# Shaping a nanobody against a BolA family protein

The starting design is a nanobody that lies across the strands and neighboring helices of its target, a BolA family transcriptional regulator.

Target sequence: MTPEQLQALIRRSLPDAEVHAEDLTGTRDHWRLTVISEAFEGERLVAQHRMINEALAAQLKDNTIHALSLKTYTPARWAEAN

Starting nanobody: QVQLQESGGGLVQAGGSLRLSCAASGSTSDIKYMGWYRQAPGKQREFVAISFTGRTHYAGSVKGRFTISRDNAKNTVYLQMNSLEPEDTAVYYCNVLRGFRRYWGQGTQVTVSA

Numbering runs sequentially along each chain, without an antibody scheme. The structures and the changes in binding described here are all predictions, not measurements.

In CDR1, Asp30 forms a salt bridge with the target's Arg11, and Tyr33 rests on its Trp78. In CDR2, Phe52 lies against the target's Asp16, Glu18, Ile36 and Pro75, while Arg55 pairs with its Glu38. In CDR3, Leu97 meets the target's Trp78, and Phe100 covers the strands beside it. Framework residues Tyr37 and Phe47 sit by the target's Ala79.

Each candidate is built from and compared with the template, the best design so far.

## 1. Position 33

What happens with methionine in place of Tyr33 in CDR1? Computed binding goes up. Tyrosine touches the target's Trp78, whereas methionine reaches its Pro75 too, suggesting that a flexible nonpolar chain fits this patch better. The gain comes despite losing Asp30's salt bridge. This candidate becomes the template.

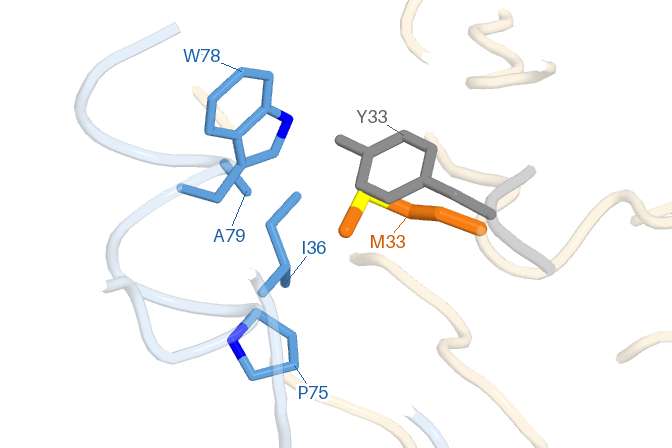
Methionine in place of Tyr33 near the target's Pro75 and Trp78, with the old side chain gray, the new one orange and target residues blue. These views use one predicted model apiece and draw its polar contacts as dashes; a bond that most other predictions lack is treated as absent in the text.

## 2. Position 52

How does tyrosine in place of Phe52 in CDR2 fare? It is predicted to be beneficial. The ring keeps its neighbors, and the residue now hydrogen-bonds to the target's backbone at Asp16, Glu18 and Ile36. The added hydroxyl probably satisfies polar groups that phenylalanine cannot. Tyr52 joins the template.

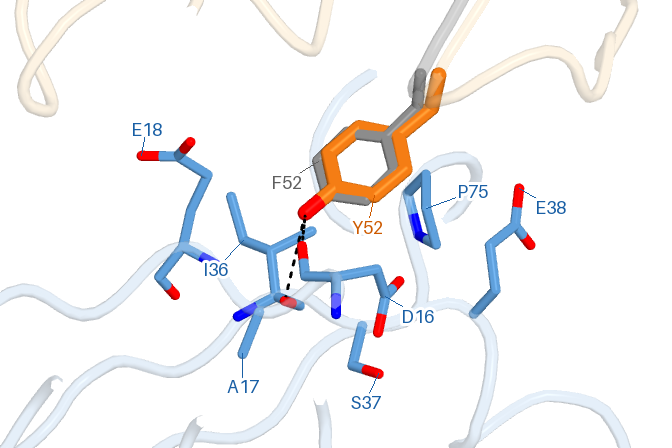
Tyrosine in place of Phe52, with the target's Asp16, Glu18 and Ile36.

## 3. Position 29

What does aspartate in place of Ser29 in CDR1 do? The replacement is predicted to be neutral. Neither residue makes lasting contact with the target, so the new charge apparently has little to act on. The template keeps serine.

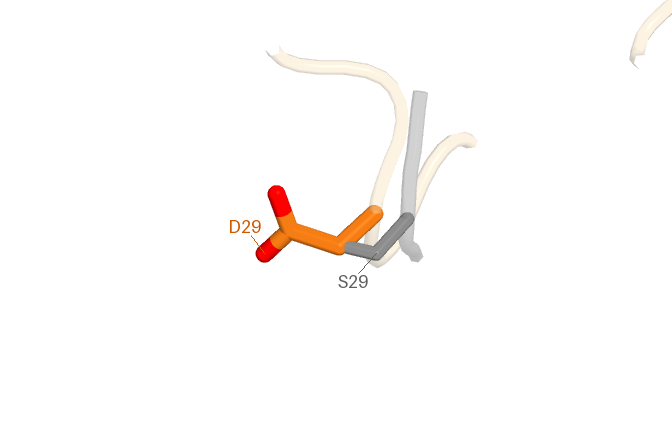
Aspartate in place of Ser29, with no target residue close enough to draw.

## 4. Position 52

What follows from serine in place of Tyr52? Computed binding drops sharply. Serine hydrogen-bonds to the target's Glu38, but gives up the backbone bonds and packing at its Asp16, Glu18 and Ile36. A hydroxyl evidently needs the ring's reach and surface to serve here. Tyr52 stays.

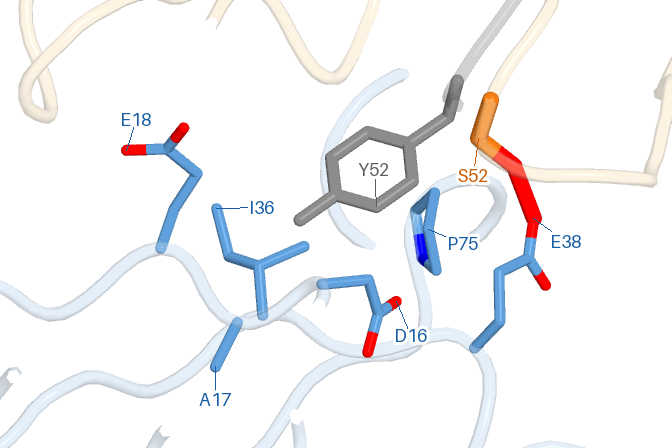
Serine in place of Tyr52, among the target's Asp16, Glu18, Ile36 and Glu38.

## 5. Positions 33 and 53

What about phenylalanine in place of Met33, together with serine in place of Thr53 in CDR2? This candidate is expected to be a much weaker binder. Phenylalanine trades the target's Trp78 for its Ile36, and serine hydrogen-bonds to its Glu38, which threonine only grazes. The binder's Tyr37, Ile50 and Tyr52 each lose some packing. A rigid ring at 33 may shift the fit, but the two effects cannot be separated. Neither replacement is kept.

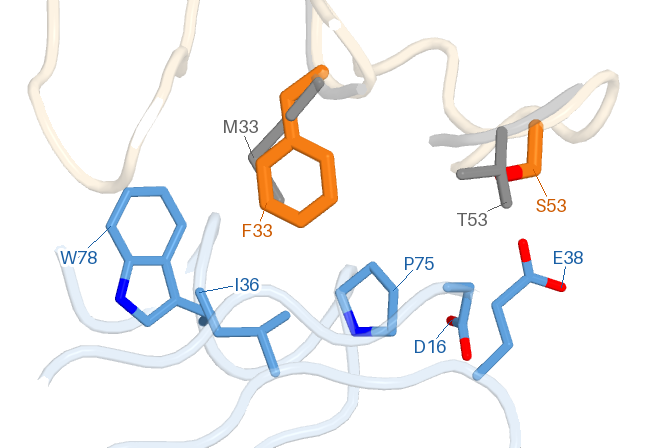
Phenylalanine in place of Met33 and serine in place of Thr53, with the target's Ile36, Glu38 and Trp78.

## 6. Position 100

How does leucine in place of Phe100 in CDR3 compare? Computed binding goes down. Both side chains touch the target's Glu18, Val19, His20, Thr34, Ile36 and Trp78, so lost partners do not explain it. A broad, flat ring may simply cover this surface more fully. Phe100 remains.

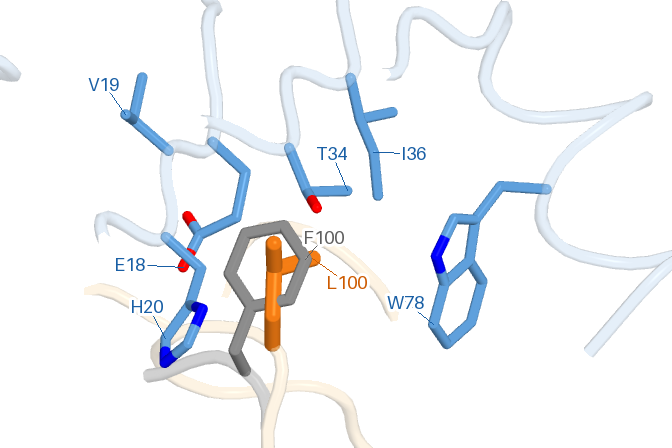
Leucine in place of Phe100, against the target's His20, Thr34, Ile36 and Trp78.

## 7. Position 52

What comes of aspartate in place of Tyr52? It is predicted to be strongly deleterious, and no reliable bound arrangement emerges. Aspartate removes the ring and would bring negative charge near the target's Asp16, Glu18 and Glu38, where repulsion is likely. The template is unchanged.

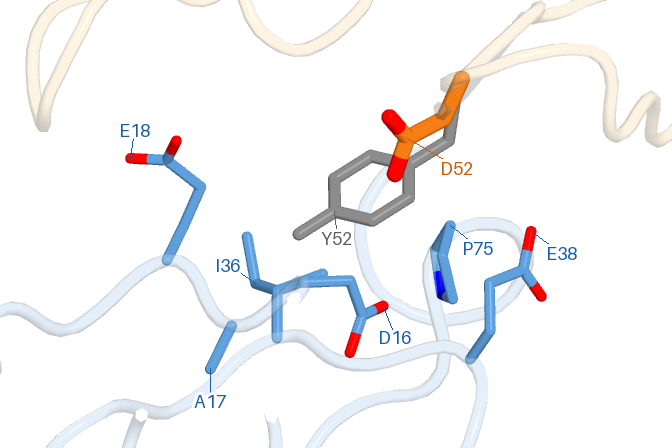
Aspartate in place of Tyr52, laid onto the earlier design's pose near the target's Asp16, Glu18 and Glu38.

## 8. Position 100

What is the effect of glutamate in place of Phe100? Computed binding falls steeply, and the nanobody cannot be placed with confidence. A carboxylate would replace the ring over the target's nonpolar Ile36 and Trp78, close to its acidic Glu18. Both burial and repulsion probably count against it. Phe100 is retained.

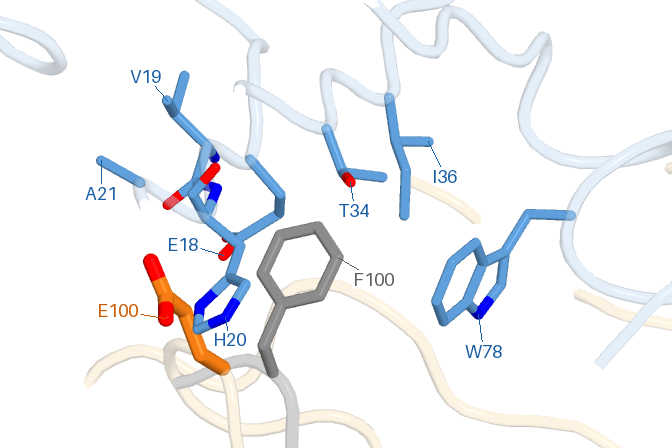
Glutamate in place of Phe100, laid onto the earlier design's pose near the target's Glu18, Ile36 and Trp78.

## 9. Positions 53 and 55

How does CDR2 respond to lysine in place of Thr53 and histidine in place of Arg55? The pair is predicted to be highly deleterious. Lysine settles against the target's Asp16, and histidine adds a hydrogen bond to its Glu38, which arginine already touches. However, Tyr52 loses its contact with the target's Asp16 and its bond to the Glu18 backbone. Disturbing that tyrosine may outweigh the gains, though either replacement could be responsible. Both are dropped.

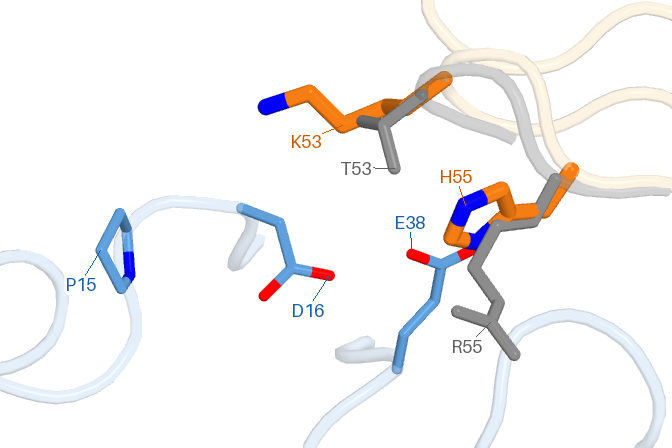
Lysine in place of Thr53 and histidine in place of Arg55, with the target's Asp16 and Glu38.

## 10. Position 97

What changes with isoleucine in place of Leu97 in CDR3? A much weaker binder is expected. Isoleucine keeps the target's Trp78 and adds its Ala79, but Met33 loses that tryptophan and Lys32 loses the target's Glu18. Branching nearer the backbone may nudge the loops out of position, although new contacts elsewhere leave the size of the drop hard to explain. Leu97 stays.

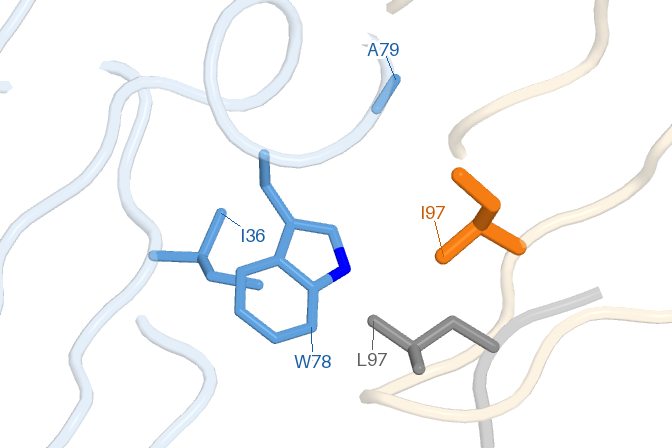
Isoleucine in place of Leu97, beside the target's Trp78 and Ala79.

## 11. Position 33

Where does alanine in place of Met33 lead? Computed binding goes far down, with no dependable model of the complex. A methyl group probably leaves a gap where methionine meets the target's Pro75 and Trp78. The template keeps Met33.

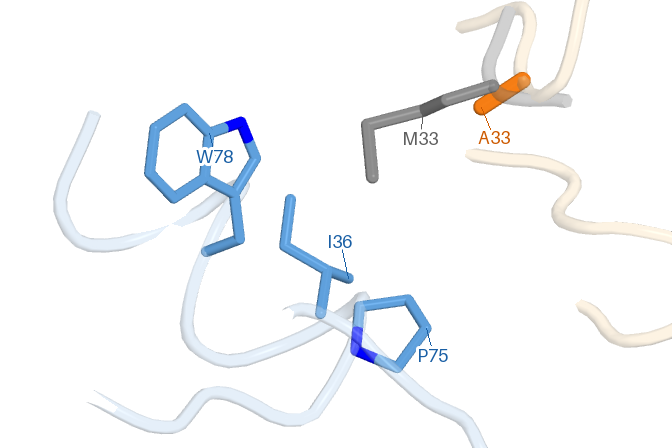
Alanine in place of Met33, laid onto the earlier design's pose by the target's Pro75 and Trp78.

## 12. Positions 32 and 102

What results from proline in place of Lys32 in CDR1 and glutamine in place of Arg102 in CDR3? The candidate is expected to be a stronger binder. Proline keeps contact with the target's Glu18, gives up its Asp16, and removes a positive charge near its Arg11. Glutamine still touches the target's Asn82 but lacks arginine's bond to that backbone. Less repulsion or a stiffer CDR1 could help, though neither replacement is tested alone. Both enter the template.

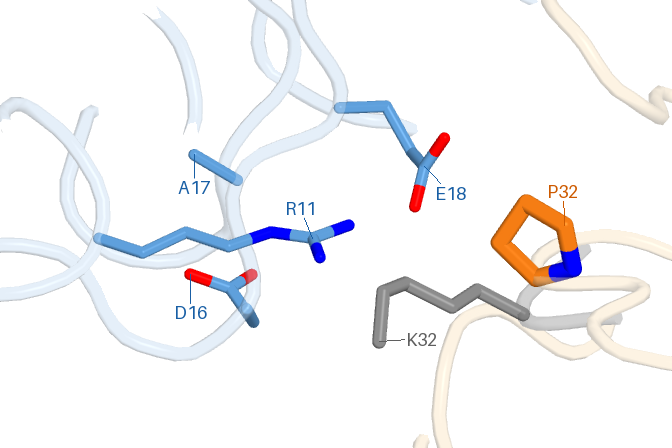
Proline in place of Lys32, near the target's Arg11, Asp16 and Glu18.

## 13. Positions 33, 53 and 99

What happens with leucine in place of Met33, tyrosine in place of Thr53 and arginine in place of Gly99? Computed binding rises. Tyr53 keeps threonine's contact with the target's Asp16 and adds packing and a hydrogen bond at its Glu18. Leu33 only brushes the target's Trp78, and CDR3 position 99 has no persistent partner before or after. Tyr53 offers the most visible explanation, but the credit belongs to the set. All three are carried forward.

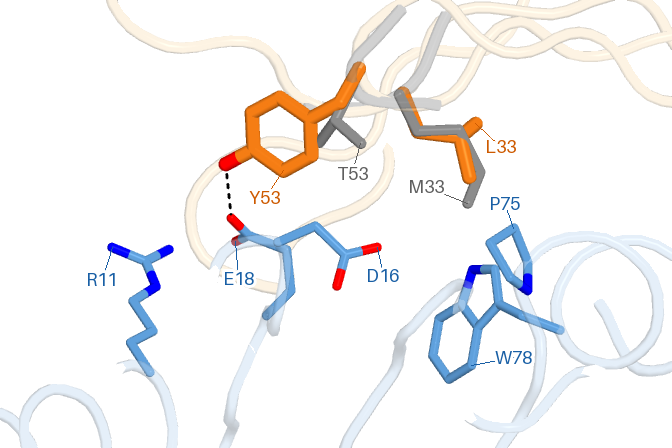
Tyrosine in place of Thr53 and leucine in place of Met33, with the target's Asp16, Glu18 and Trp78.

## 14. Positions 32, 52 and 54

How do lysine in place of Pro32, phenylalanine in place of Tyr52 and serine in place of Gly54 fare together? They are predicted to be markedly deleterious. Phenylalanine keeps the packing but forfeits tyrosine's backbone bonds, and lysine returns positive charge near the target's Arg11. Both Lys32 and Tyr53 end up out of contact with the target's Glu18, while position 54 stays unengaged. This agrees with candidate 2 on the hydroxyl's value without isolating it. The template stands.

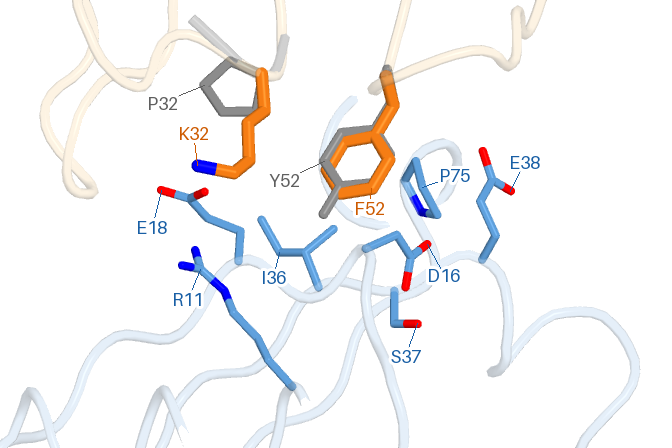
Phenylalanine in place of Tyr52 and lysine in place of Pro32, with the target's Arg11, Asp16, Glu18 and Ile36.

## 15. Position 52

What does aspartate in place of Tyr52 do in the current template? Computed binding again falls sharply, and the bound position is uncertain. Even with Tyr53 next door, a short acidic side chain seems unable to stand in for the ring on this acidic patch. Tyr52 is kept.

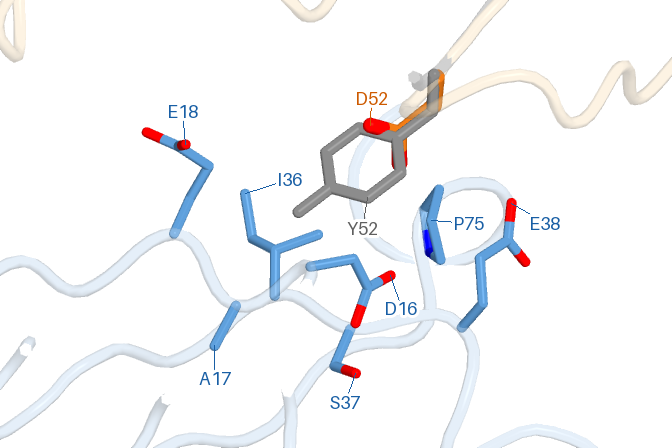
Aspartate in place of Tyr52, laid onto the earlier design's pose among the target's Asp16, Glu18, Ile36 and Glu38.

## 16. Positions 52, 57 and 97

What follows from valine in place of Tyr52, asparagine in place of His57 in CDR2 and methionine in place of Leu97? The expected result is a far weaker binder, with no convincing complex. Valine lacks tyrosine's ring and hydroxyl, a plausible cause given the other results at 52. Yet His57's contacts with the target's Glu38 and Ala76, and Leu97's with its Trp78, are also at stake. None is adopted.

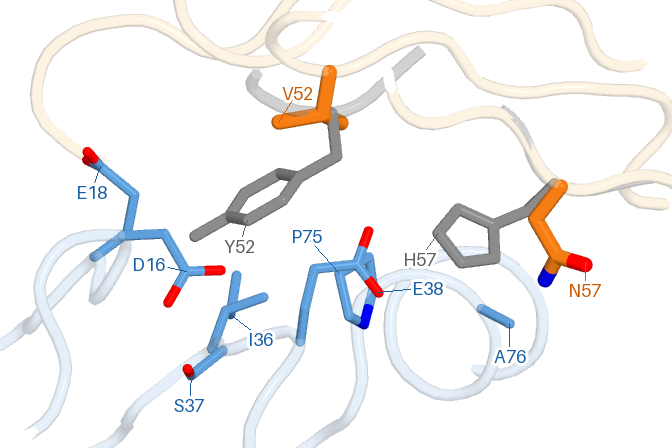
Valine in place of Tyr52 and asparagine in place of His57, laid onto the earlier design's pose near the target's Ile36, Glu38 and Ala76.

## What this target wants

The best design is candidate 13, carrying Pro32, Leu33, Tyr52, Tyr53, Arg99 and Gln102. Its interface is confidently modelled, and it is expected to bind far more strongly than the starting design.

Final nanobody: QVQLQESGGGLVQAGGSLRLSCAASGSTSDIPLMGWYRQAPGKQREFVAISYYGRTHYAGSVKGRFTISRDNAKNTVYLQMNSLEPEDTAVYYCNVLRRFRQYWGQGTQVTVSA

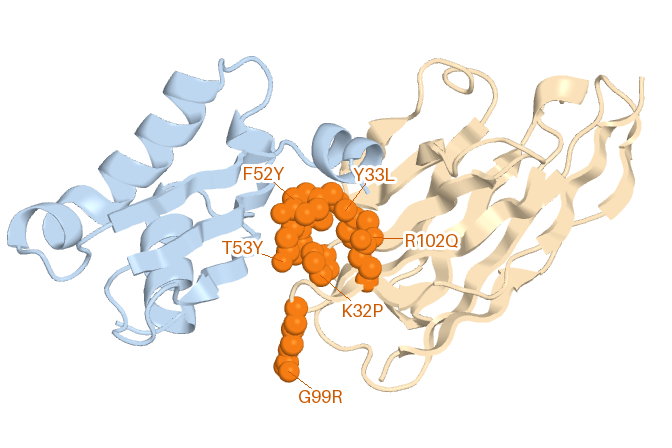
The final complex, with the target pale blue, the binder pale orange and side chains that differ from the start as orange spheres.

The predictions favor two aromatic anchors: tyrosine at 52, which combines packing with bonds to the target's backbone, and phenylalanine at 100, spread across its strands. Near the target's Trp78, they favor leucine at 97 and a medium-sized, nonaromatic hydrophobic residue at 33. Pro32 and Tyr53 both meet the target's Glu18, though each is supported only in combination. Tyr37, Phe47 and Ile50 around the target's Ala79, and Arg55 and His57 at its Glu38, complete the interface but are never varied alone.

The predictions argue against acidic or smaller side chains at either anchor, alanine at 33 and isoleucine at 97. A new hydrogen bond elsewhere is unlikely to repay the loss of Tyr52's fit.